Reshaping an antibody against a phage helix-turn-helix protein

The target is a helix-turn-helix DNA binding domain protein from an unclassified member of the Caudoviricetes, the tailed phages, and the sequence used here may be just one domain of it. The binding site centers on its first helix and the loop that follows, and reaches a strand near the C-terminus. All the structures and binding effects described here come from computation, and none has been measured.

The target sequence: MKDTEKFVYRYLLKLAAPMKVSKYDTNCMALAAQFVAAFPGYAPDFADLLNTRTRLRIVLVKLAERGIIRSHWTRGYGAVEFWVE

The starting binder, an antibody Fv: VH: EVQLVQSGAEVKKPGESLRISCKGSGYDLIFALSEWVRQMPGKGLEWMGDIIIFFDFINYSPSFQGHVTISADKSISTAYLQWSSLKASDTAMYYCARYKQRYRSGDYYWGQGTLVTVSS VL: DIVMTQTPLSLPVTPGEPASISCKSSQSLFDSVDGSDAVTWYLQKPGQSPQLLIYWASNRYSGVPDRFSGSGSGTDFTLKISRVEAEDVGVYYCQNTLSNVDTFGQGTKLEIK

A model of the two together, with the target as the first chain:
């Protein structure tokens, strides 16, 4: 299990509500900032922060595809929700 | 009903090893965040670290890193806290807690505590 | 590490009166993904394991009486008991649940005068 996957799963366990991810990816940017704070050598500049955001979004999708976390897409809402069941 | 059952009280001497346990029952809690909390006599709660048993993902408090070992056996839904060489300052009550996140609430379960006494 | 500082450390109260406990964090506990603050409150009654009261700053855990409420944001948080009862005696703890290191405050001992 990769550090990004473990971090995402532990984070989702702590949330009171599903994590919403829209096409603007604002919540994945916030999560990337938290990940970099926990692993300060991971992304020393802004370009690496953007790459981390993209990687964490992919992690959410892959964890959901593997059935490790749940997801729900709401077409009219424009967001995917992710949570630990 | 979900329960966390901790191993019994221990009386030990300095330098001895010890492993205490926290077993989940009623539900399979290997996906939950499993925490260890120390409470020295007359003192407050101290977060020692946690583990997600299924992933073997362990986080330590810097104050406890290298002083204790957190581990698990997922086949029996059990988390462990272990010392290779006990000190008198390890005398405390040790609690385990697990929370099983449902996306609309944070359900918490606490063990009954394990009293560890280390004295010559 | 985020330091959680509670005041007061000892709180004598007459039954039926309100009580208020402050918890201040060394860094903001606000989580923009959740839209609230990652602070958790517990009560440890004499001789018992801790019990969860409030999670995510203001949400009462199941079975917690409505006389308990949590509030605050950023770095300043408060647990209030609107009317203290004898069964509320014990030590109250706040905890940072935002970071990878989930530190506790020192505790506030609530006692009946």
């Amino acid at each position: 299990m990769k550090d990004t996957e473990k971090f995402v799963y532990r984070y989702l366990l702590k949330l009171a509500a599903p994590m919403k991810v829209s096409k603007y990816d604002t919540n994945c940017m916030a999560l990337a900032a938290q990940f970099v704070a926990a692993f300060p050598g991971y992304a020393p500049d802004f370009a690496d922060l953007l790459n981390t955001r993209t990687r964490l979004r992919i992690v959410l999708v892959k964890l959901a595809e593997r059935g490790i976390i749940r997801s729900h897409w709401t077409r009219g809402y424009g967001a995917v929700e992710f949570w630990v069941e | 009903e979900v329960q966390l059952v901790q191993s019994g009280a221990e009386v030990k001497k300095p330098g001895e090893s010890l492993r205490i346990s926290c077993k989940g029952s009623g539900y399979d809690l290997i996906f939950a965040l499993s925490e260890w909390v120390r409470q020295m006599p007359g003192k407050g709660l101290e977060w020692m670290g946690d583990i997600i048993i299924f992933f073997d993902f362990i986080n330590y408090s810097p104050s406890f890193q290298g002083h204790v070992t957190i581990s698990a056996d997922k086949s029996i839904s059990t988390a462990y806290l272990q010392w290779s060489s006990l000190k008198a300052s390890d005398t405390a009550m040790y609690y385990c807690a697990r929370y099983k996140q449902r996306y609309r609430s944070g359900d918490y379960y606490w063990g009954q505590g394990t009293l560890v006494t280390v004295s010559s | 590490d985020i330091v959680m500082t509670q005041t007061p450390l000892s709180l004598p109260v007459t039954p039926g009166e309100p009580a208020s406990i402050s918890c201040k964090s060394s860094q903001s506990l606000f989580d923009s993904v959740d839209g609230s603050d990652a602070v958790t409150w517990y009560l440890q009654k004499p001789g018992q394991s801790p019990q969860l009261l409030i999670y995510w700053a203001s949400n009462r855990y199941s079975g917690v009486p409505d006389r308990f409420s949590g509030s605050g944001s950023g770095t300043d948080f408060t647990l209030k008991i609107s009317r203290v009862e004898a069964e509320d005696v014990g030590v109250y703890y706040c905890q940072n649940t935002l970071s990878n290191v989930d530190t506790f405050g020192q505790g506030t001992k609530l006692e009946i005068k």

Binder residues are marked HC for the heavy chain or LC for the light chain, and unmarked residues belong to the target. Numbering runs sequentially along each chain and follows no antibody scheme.

At the outset, CDR-H2 lies against the helix around Tyr9 and Arg10, and CDR-H3 reaches Pro18 and Trp83. The light chain covers Tyr11 and the stretch from Lys14 to Ala16. Two acidic residues form salt bridges, HC Asp50 with Arg10 and LC Asp102 with both Arg10 and Lys14. Each variant is built on the running best and compared with it.

What does HC Q101R+R104Y do in CDR-H3? The pair is predicted to stabilize the complex and becomes the running best. HC Gln101 only grazed the target, whereas the arginine hydrogen bonds to the backbone of Leu12, Leu15 and Ala17 and packs against Leu13, Ala17 and Val84. A long side chain with several hydrogen bond donors suits the end of a helix, where backbone carbonyls are often exposed. HC Tyr104 rests on Ala17 and Pro18, replacing an arginine that just brushed Ala16. This variant alone cannot divide the credit between the edits.

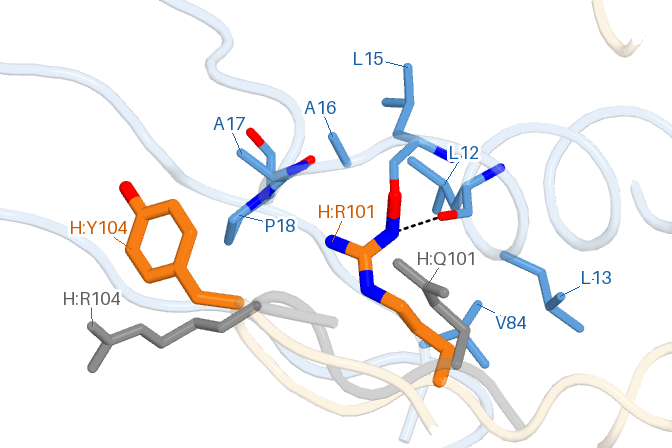
HC Q101R+R104Y near target Leu12, Leu13, Leu15 to Pro18 and Val84, with old side chains in gray, new ones in orange and target residues in blue. Throughout, dashed lines are the polar contacts of just the one model drawn; the text goes by what most predictions agree on, which may be fewer bonds.

How does HC R102G + LC D34S fare? It performs about the same in silico, so the running best stays. HC Arg102 had only a glancing contact with Val84, and glycine has no steady one. LC Asp34 skimmed Leu15, Ala16 and Ala17, while serine skims just Leu15. Neither original side chain seems to be contributing much in this design.

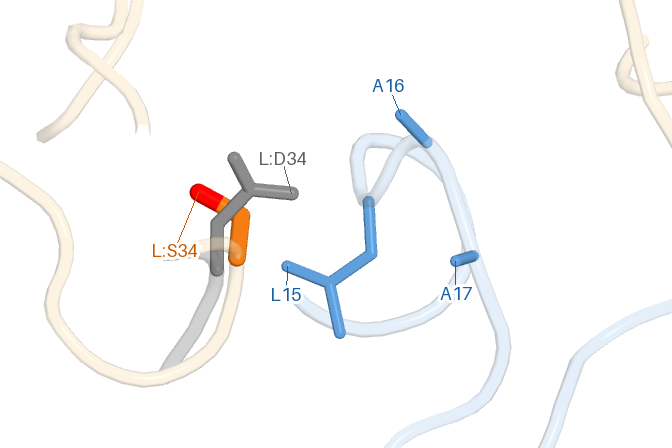
LC D34S beside target Leu15, Ala16 and Ala17.

What about HC A32D+Y103N? This variant underperforms in silico and is dropped. It yields no reliable pose, so only the old contacts offer clues. HC Tyr103 packed on Pro18 and Trp83 and hydrogen bonded to Glu81, a reach that asparagine probably lacks. HC Ala32 in CDR-H1 sat close to Leu13, an unpromising neighbor for a charge. Either edit could be responsible.

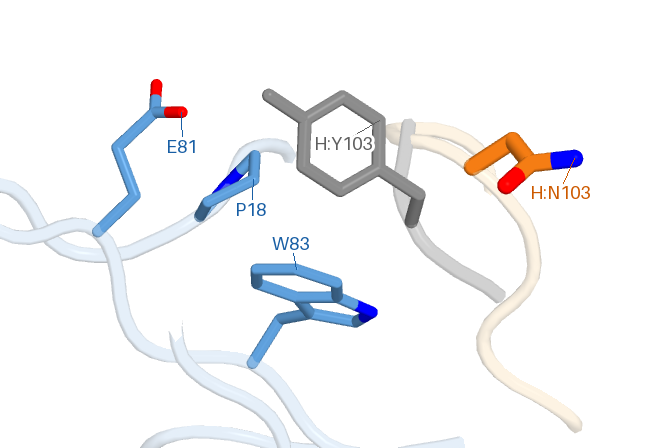
HC Y103N with target Pro18, Glu81 and Trp83, the variant laid onto the earlier design's pose.

What happens with two valines, LC S32V+W56V? Predicted stability is essentially unchanged, and the edits are not kept. LC position 32 stays at the fringe, near Ala30. LC Trp56 in CDR-L2 packed along Lys14, Leu15 and Ala16 and hydrogen bonded to the Lys14 backbone, while valine hardly reaches Ala16. Some CDR-H3 contacts also fade, and LC Asp34 gains one with Leu15. The contacts do not explain why so much can go at so little cost.

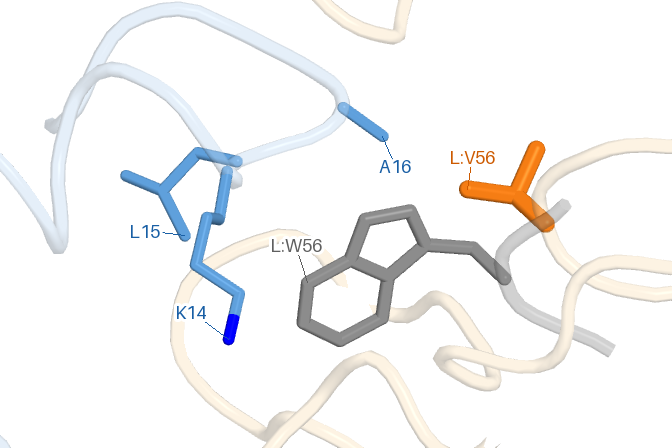
LC W56V next to target Lys14, Leu15 and Ala16.

Does adding a hydroxyl with HC F57Y matter? The model sees no real difference, and phenylalanine stays. Both rings pack on Lys6 and Arg10, whose long side chains offer an aromatic face something to lie against. The tyrosine also touches Phe7, and HC Phe55 picks up Lys6, but LC Asp31 stops packing on Tyr11. The shared ring appears to do the work.

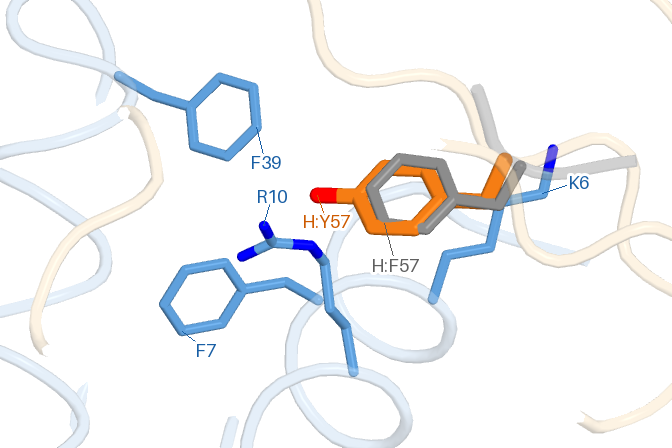
HC F57Y among target Lys6, Phe7, Arg10 and Phe39.

Where does HC L33V+N59R lead? It is predicted to destabilize the complex severely and is discarded. HC Leu33 packed on Leu13 and Lys14, and HC Asn59 on Arg10. Valine may be too short to fill the first space, and an arginine at the second would bring like charges together. With no trustworthy pose and two edits at once, both explanations remain guesses.

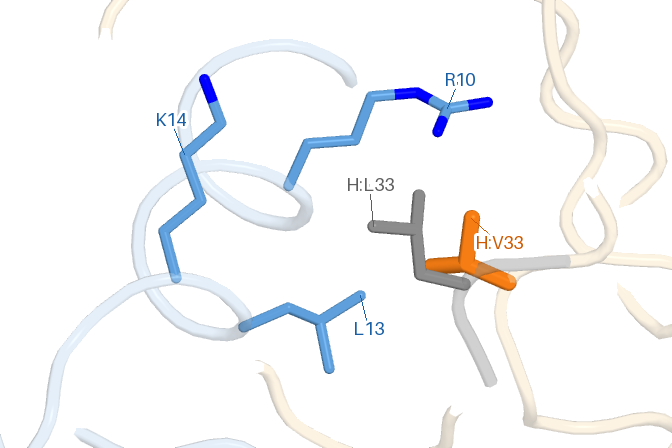
HC L33V near target Arg10, Leu13 and Lys14.

What is the effect of HC F31D in CDR-H1? The variant underperforms in silico and is not carried forward. HC Phe31 packed on Tyr9 and made a backbone hydrogen bond to it. The aspartate version has no dependable pose, but trading a ring for a small charged group plausibly disrupts this nonpolar contact or the shape of the loop.

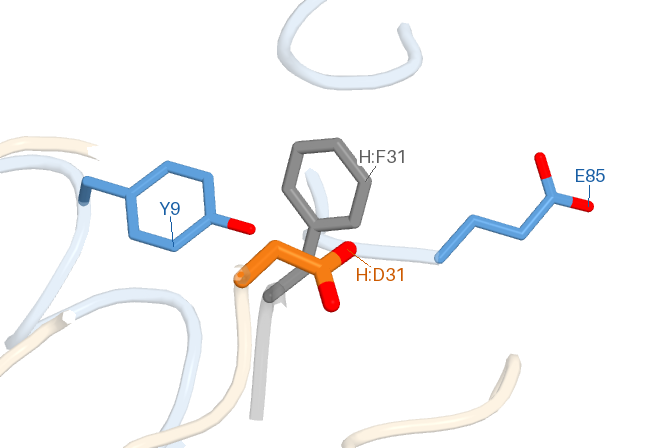
HC F31D with target Tyr9 and Glu85.

How does HC Y103R compare? It outperforms in silico and takes over as the running best. Arginine keeps the tyrosine's packing on Pro18 and Trp83 and turns the hydrogen bond with Glu81 into a salt bridge. That is the likely source of the gain, since arginine can lie along a tryptophan while presenting its charge to an acid. Nearby, HC Arg101 trades its packing on Ala17 for a hydrogen bond to the Leu13 backbone.

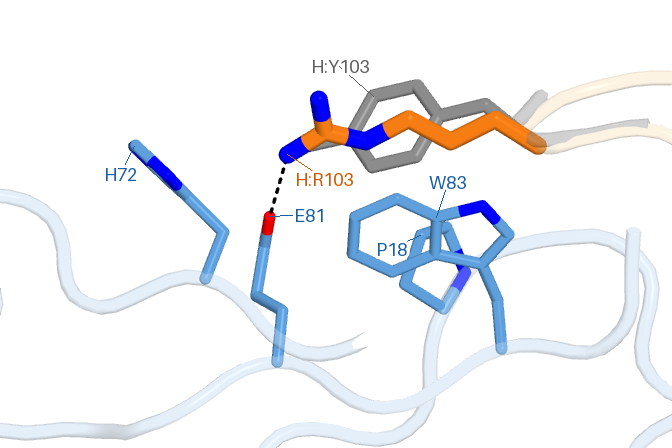
HC Y103R alongside target Pro18, His72, Glu81 and Trp83.

What does HC F55P do to CDR-H2? The predicted effect is destabilizing, so the edit is rejected. Proline still touches Met1 and Tyr9 but misses Ile68, and HC Phe31 loses its backbone hydrogen bond to Tyr9. Those losses need not be the cause. Proline also restricts the backbone and has no amide hydrogen, which may suit this loop poorly.

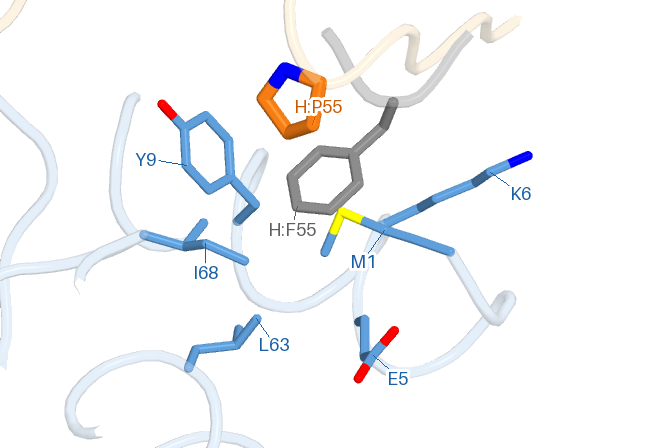
HC F55P near target Met1, Lys6, Tyr9 and Ile68.

And HC Y104N? The result is a computed tie, and tyrosine is retained. The ring packed on Ala17 and Pro18, while asparagine only brushes these and Ala16. That packing seems dispensable, which suggests that HC Arg101 supplied most of the gain when the two arrived together.

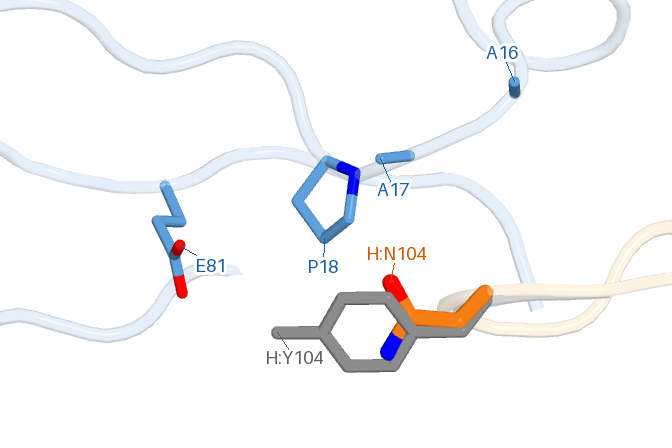
HC Y104N beside target Ala16, Ala17, Pro18 and Glu81.

What follows from HC R101G? The variant underperforms by a wide margin in silico and is set aside. Gone are the hydrogen bonds to the backbone of Leu13, Leu15 and Ala17 and the packing on Val84, leaving a faint touch on Leu13. HC Arg103 also loses its salt bridge, HC Leu33 slips off Leu13, and LC Asp31 no longer packs on Tyr11. HC Arg101 looks like an anchor for its neighbors, although glycine's flexibility may add to the damage.

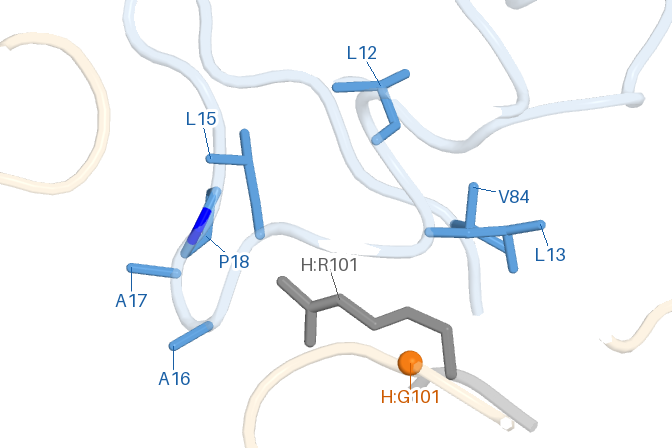
HC R101G with target Leu12, Leu13, Leu15 to Pro18 and Val84.

What comes of HC R103T? Strong destabilization is predicted, and arginine remains. Threonine makes no lasting contact, giving up Pro18, Trp83 and the Glu81 salt bridge together. HC Tyr99, HC Arg101 and HC Tyr104 each lose a contact too. Taken with the tyrosine and asparagine variants, this suggests that the position needs a side chain long enough to reach the strand.

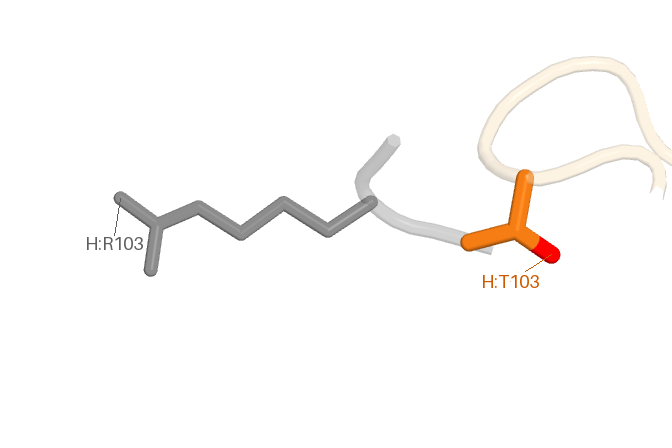
HC R103T, with the earlier binder laid onto the variant's pose.

How does the complex respond to HC Y99K + LC W56Q? It is predicted to be less stable, leaving the running best in place. HC Tyr99 packed on Leu13, whereas lysine only grazes Leu13 and Lys14. LC Gln56 keeps just Ala16 from the tryptophan's contacts. HC Leu33 and HC Arg101 also lose contacts with Leu13, though HC Ile52 gains one. Because an earlier variant tolerated losing the tryptophan, suspicion falls on the lysine, a positive charge near a leucine and another lysine, but it is not tested alone.

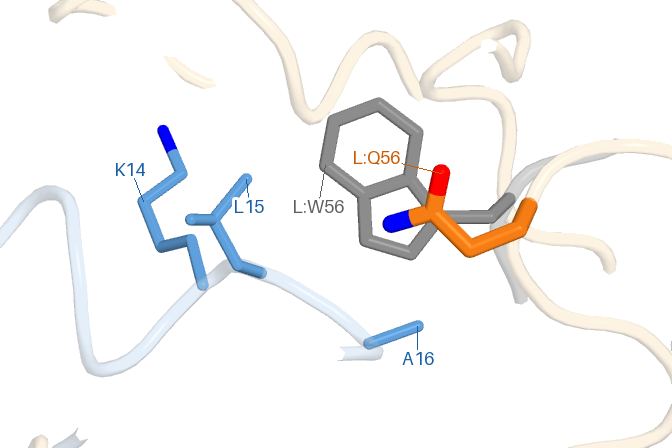
LC W56Q next to target Lys14, Leu15 and Ala16.

What does HC F55L + LC D31E bring? This combination outperforms in silico and becomes the running best. HC Leu55 keeps Met1 and Tyr9, gives up Ile68, and adds packing and a backbone hydrogen bond with Lys6. LC Glu31 keeps the aspartate's hold on Tyr11 and exchanges a hydrogen bond to Gln34 for packing on Leu15. HC Ile52 gains Leu13 and HC Phe57 gains Phe7, so the binder may sit more snugly along the helix, though neither edit can be singled out. Ile68 and the HC Phe31 hydrogen bond are lost here just as with proline, which points to the backbone as proline's problem.

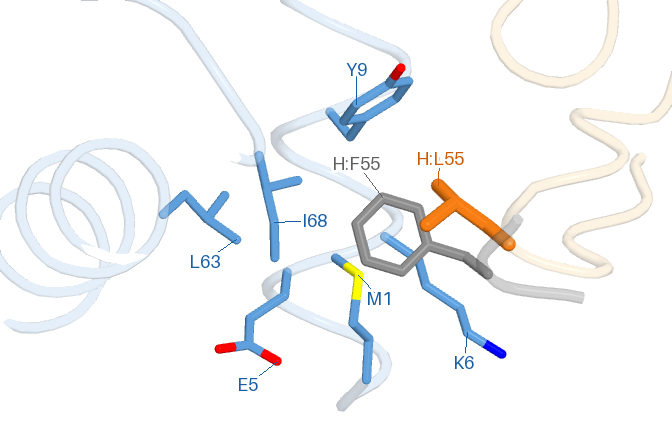
HC F55L among target Met1, Lys6, Tyr9 and Ile68.

What about HC L55F + LC A38M? The pair is predicted to destabilize the complex sharply and is not adopted. The restored phenylalanine keeps the leucine's contacts and regains Ile68, and methionine packs on Leu15 where alanine had no steady contact. However, LC Asp34 loses Leu15 and its hydrogen bond to the Ala17 backbone, and HC Ile52 loses Leu13. Phenylalanine served in earlier running bests, so crowding of CDR-L1 by the methionine is a plausible but unproven cause.

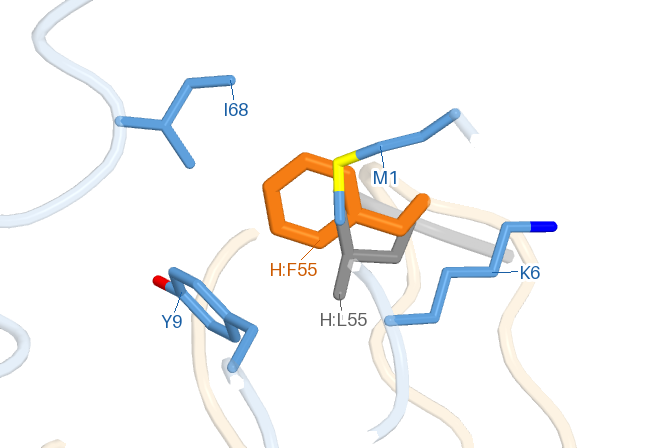
HC L55F with target Met1, Lys6, Tyr9 and Ile68.

The best design overall carries HC F55L+Q101R+Y103R+R104Y and LC D31E. It far outperforms the start in silico, and its interface is modelled with moderate confidence.

Its sequence: VH: EVQLVQSGAEVKKPGESLRISCKGSGYDLIFALSEWVRQMPGKGLEWMGDIIIFLDFINYSPSFQGHVTISADKSISTAYLQWSSLKASDTAMYYCARYKRRRYSGDYYWGQGTLVTVSS VL: DIVMTQTPLSLPVTPGEPASISCKSSQSLFESVDGSDAVTWYLQKPGQSPQLLIYWASNRYSGVPDRFSGSGSGTDFTLKISRVEAEDVGVYYCQNTLSNVDTFGQGTKLEIK

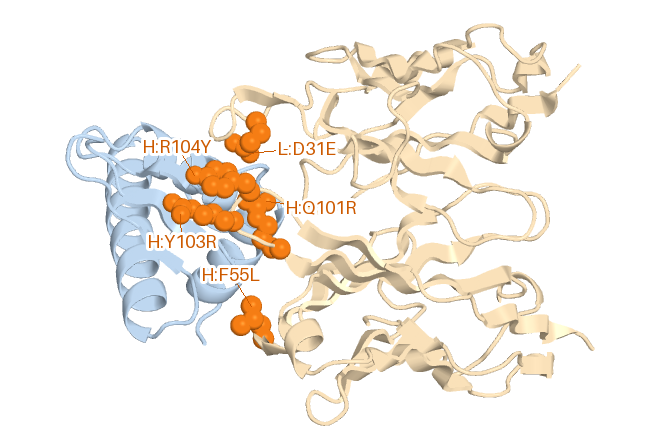
The whole final complex, with the target in pale blue, the binder in pale orange and side chains that differ from the start as orange spheres.

The predictions favor, above all, two arginines in CDR-H3. HC Arg101 donates hydrogen bonds to the target backbone from Leu15 to Ala17, and HC Arg103 lies on Trp83 while pairing with Glu81. Along the helix, they favor nonpolar or aromatic side chains facing Lys6, Tyr9 and Leu13: phenylalanine at HC 31, leucine at HC 33 and 55, either ring at HC 57 and tyrosine at HC 99. The best design also meets Arg10 with HC Asp50, Lys14 with LC Asp102 and Tyr11 with LC Glu31, though none of these is tested alone. HC 102 and 104 and LC 32, 34 and 56 appear more forgiving.

The predictions disfavor short side chains at HC 101 or 103, proline at HC 55 and aspartate at HC 31. Evidence from paired edits also argues, less firmly, against new charges beside Leu13, a positive charge facing Arg10 and extra bulk at LC 38.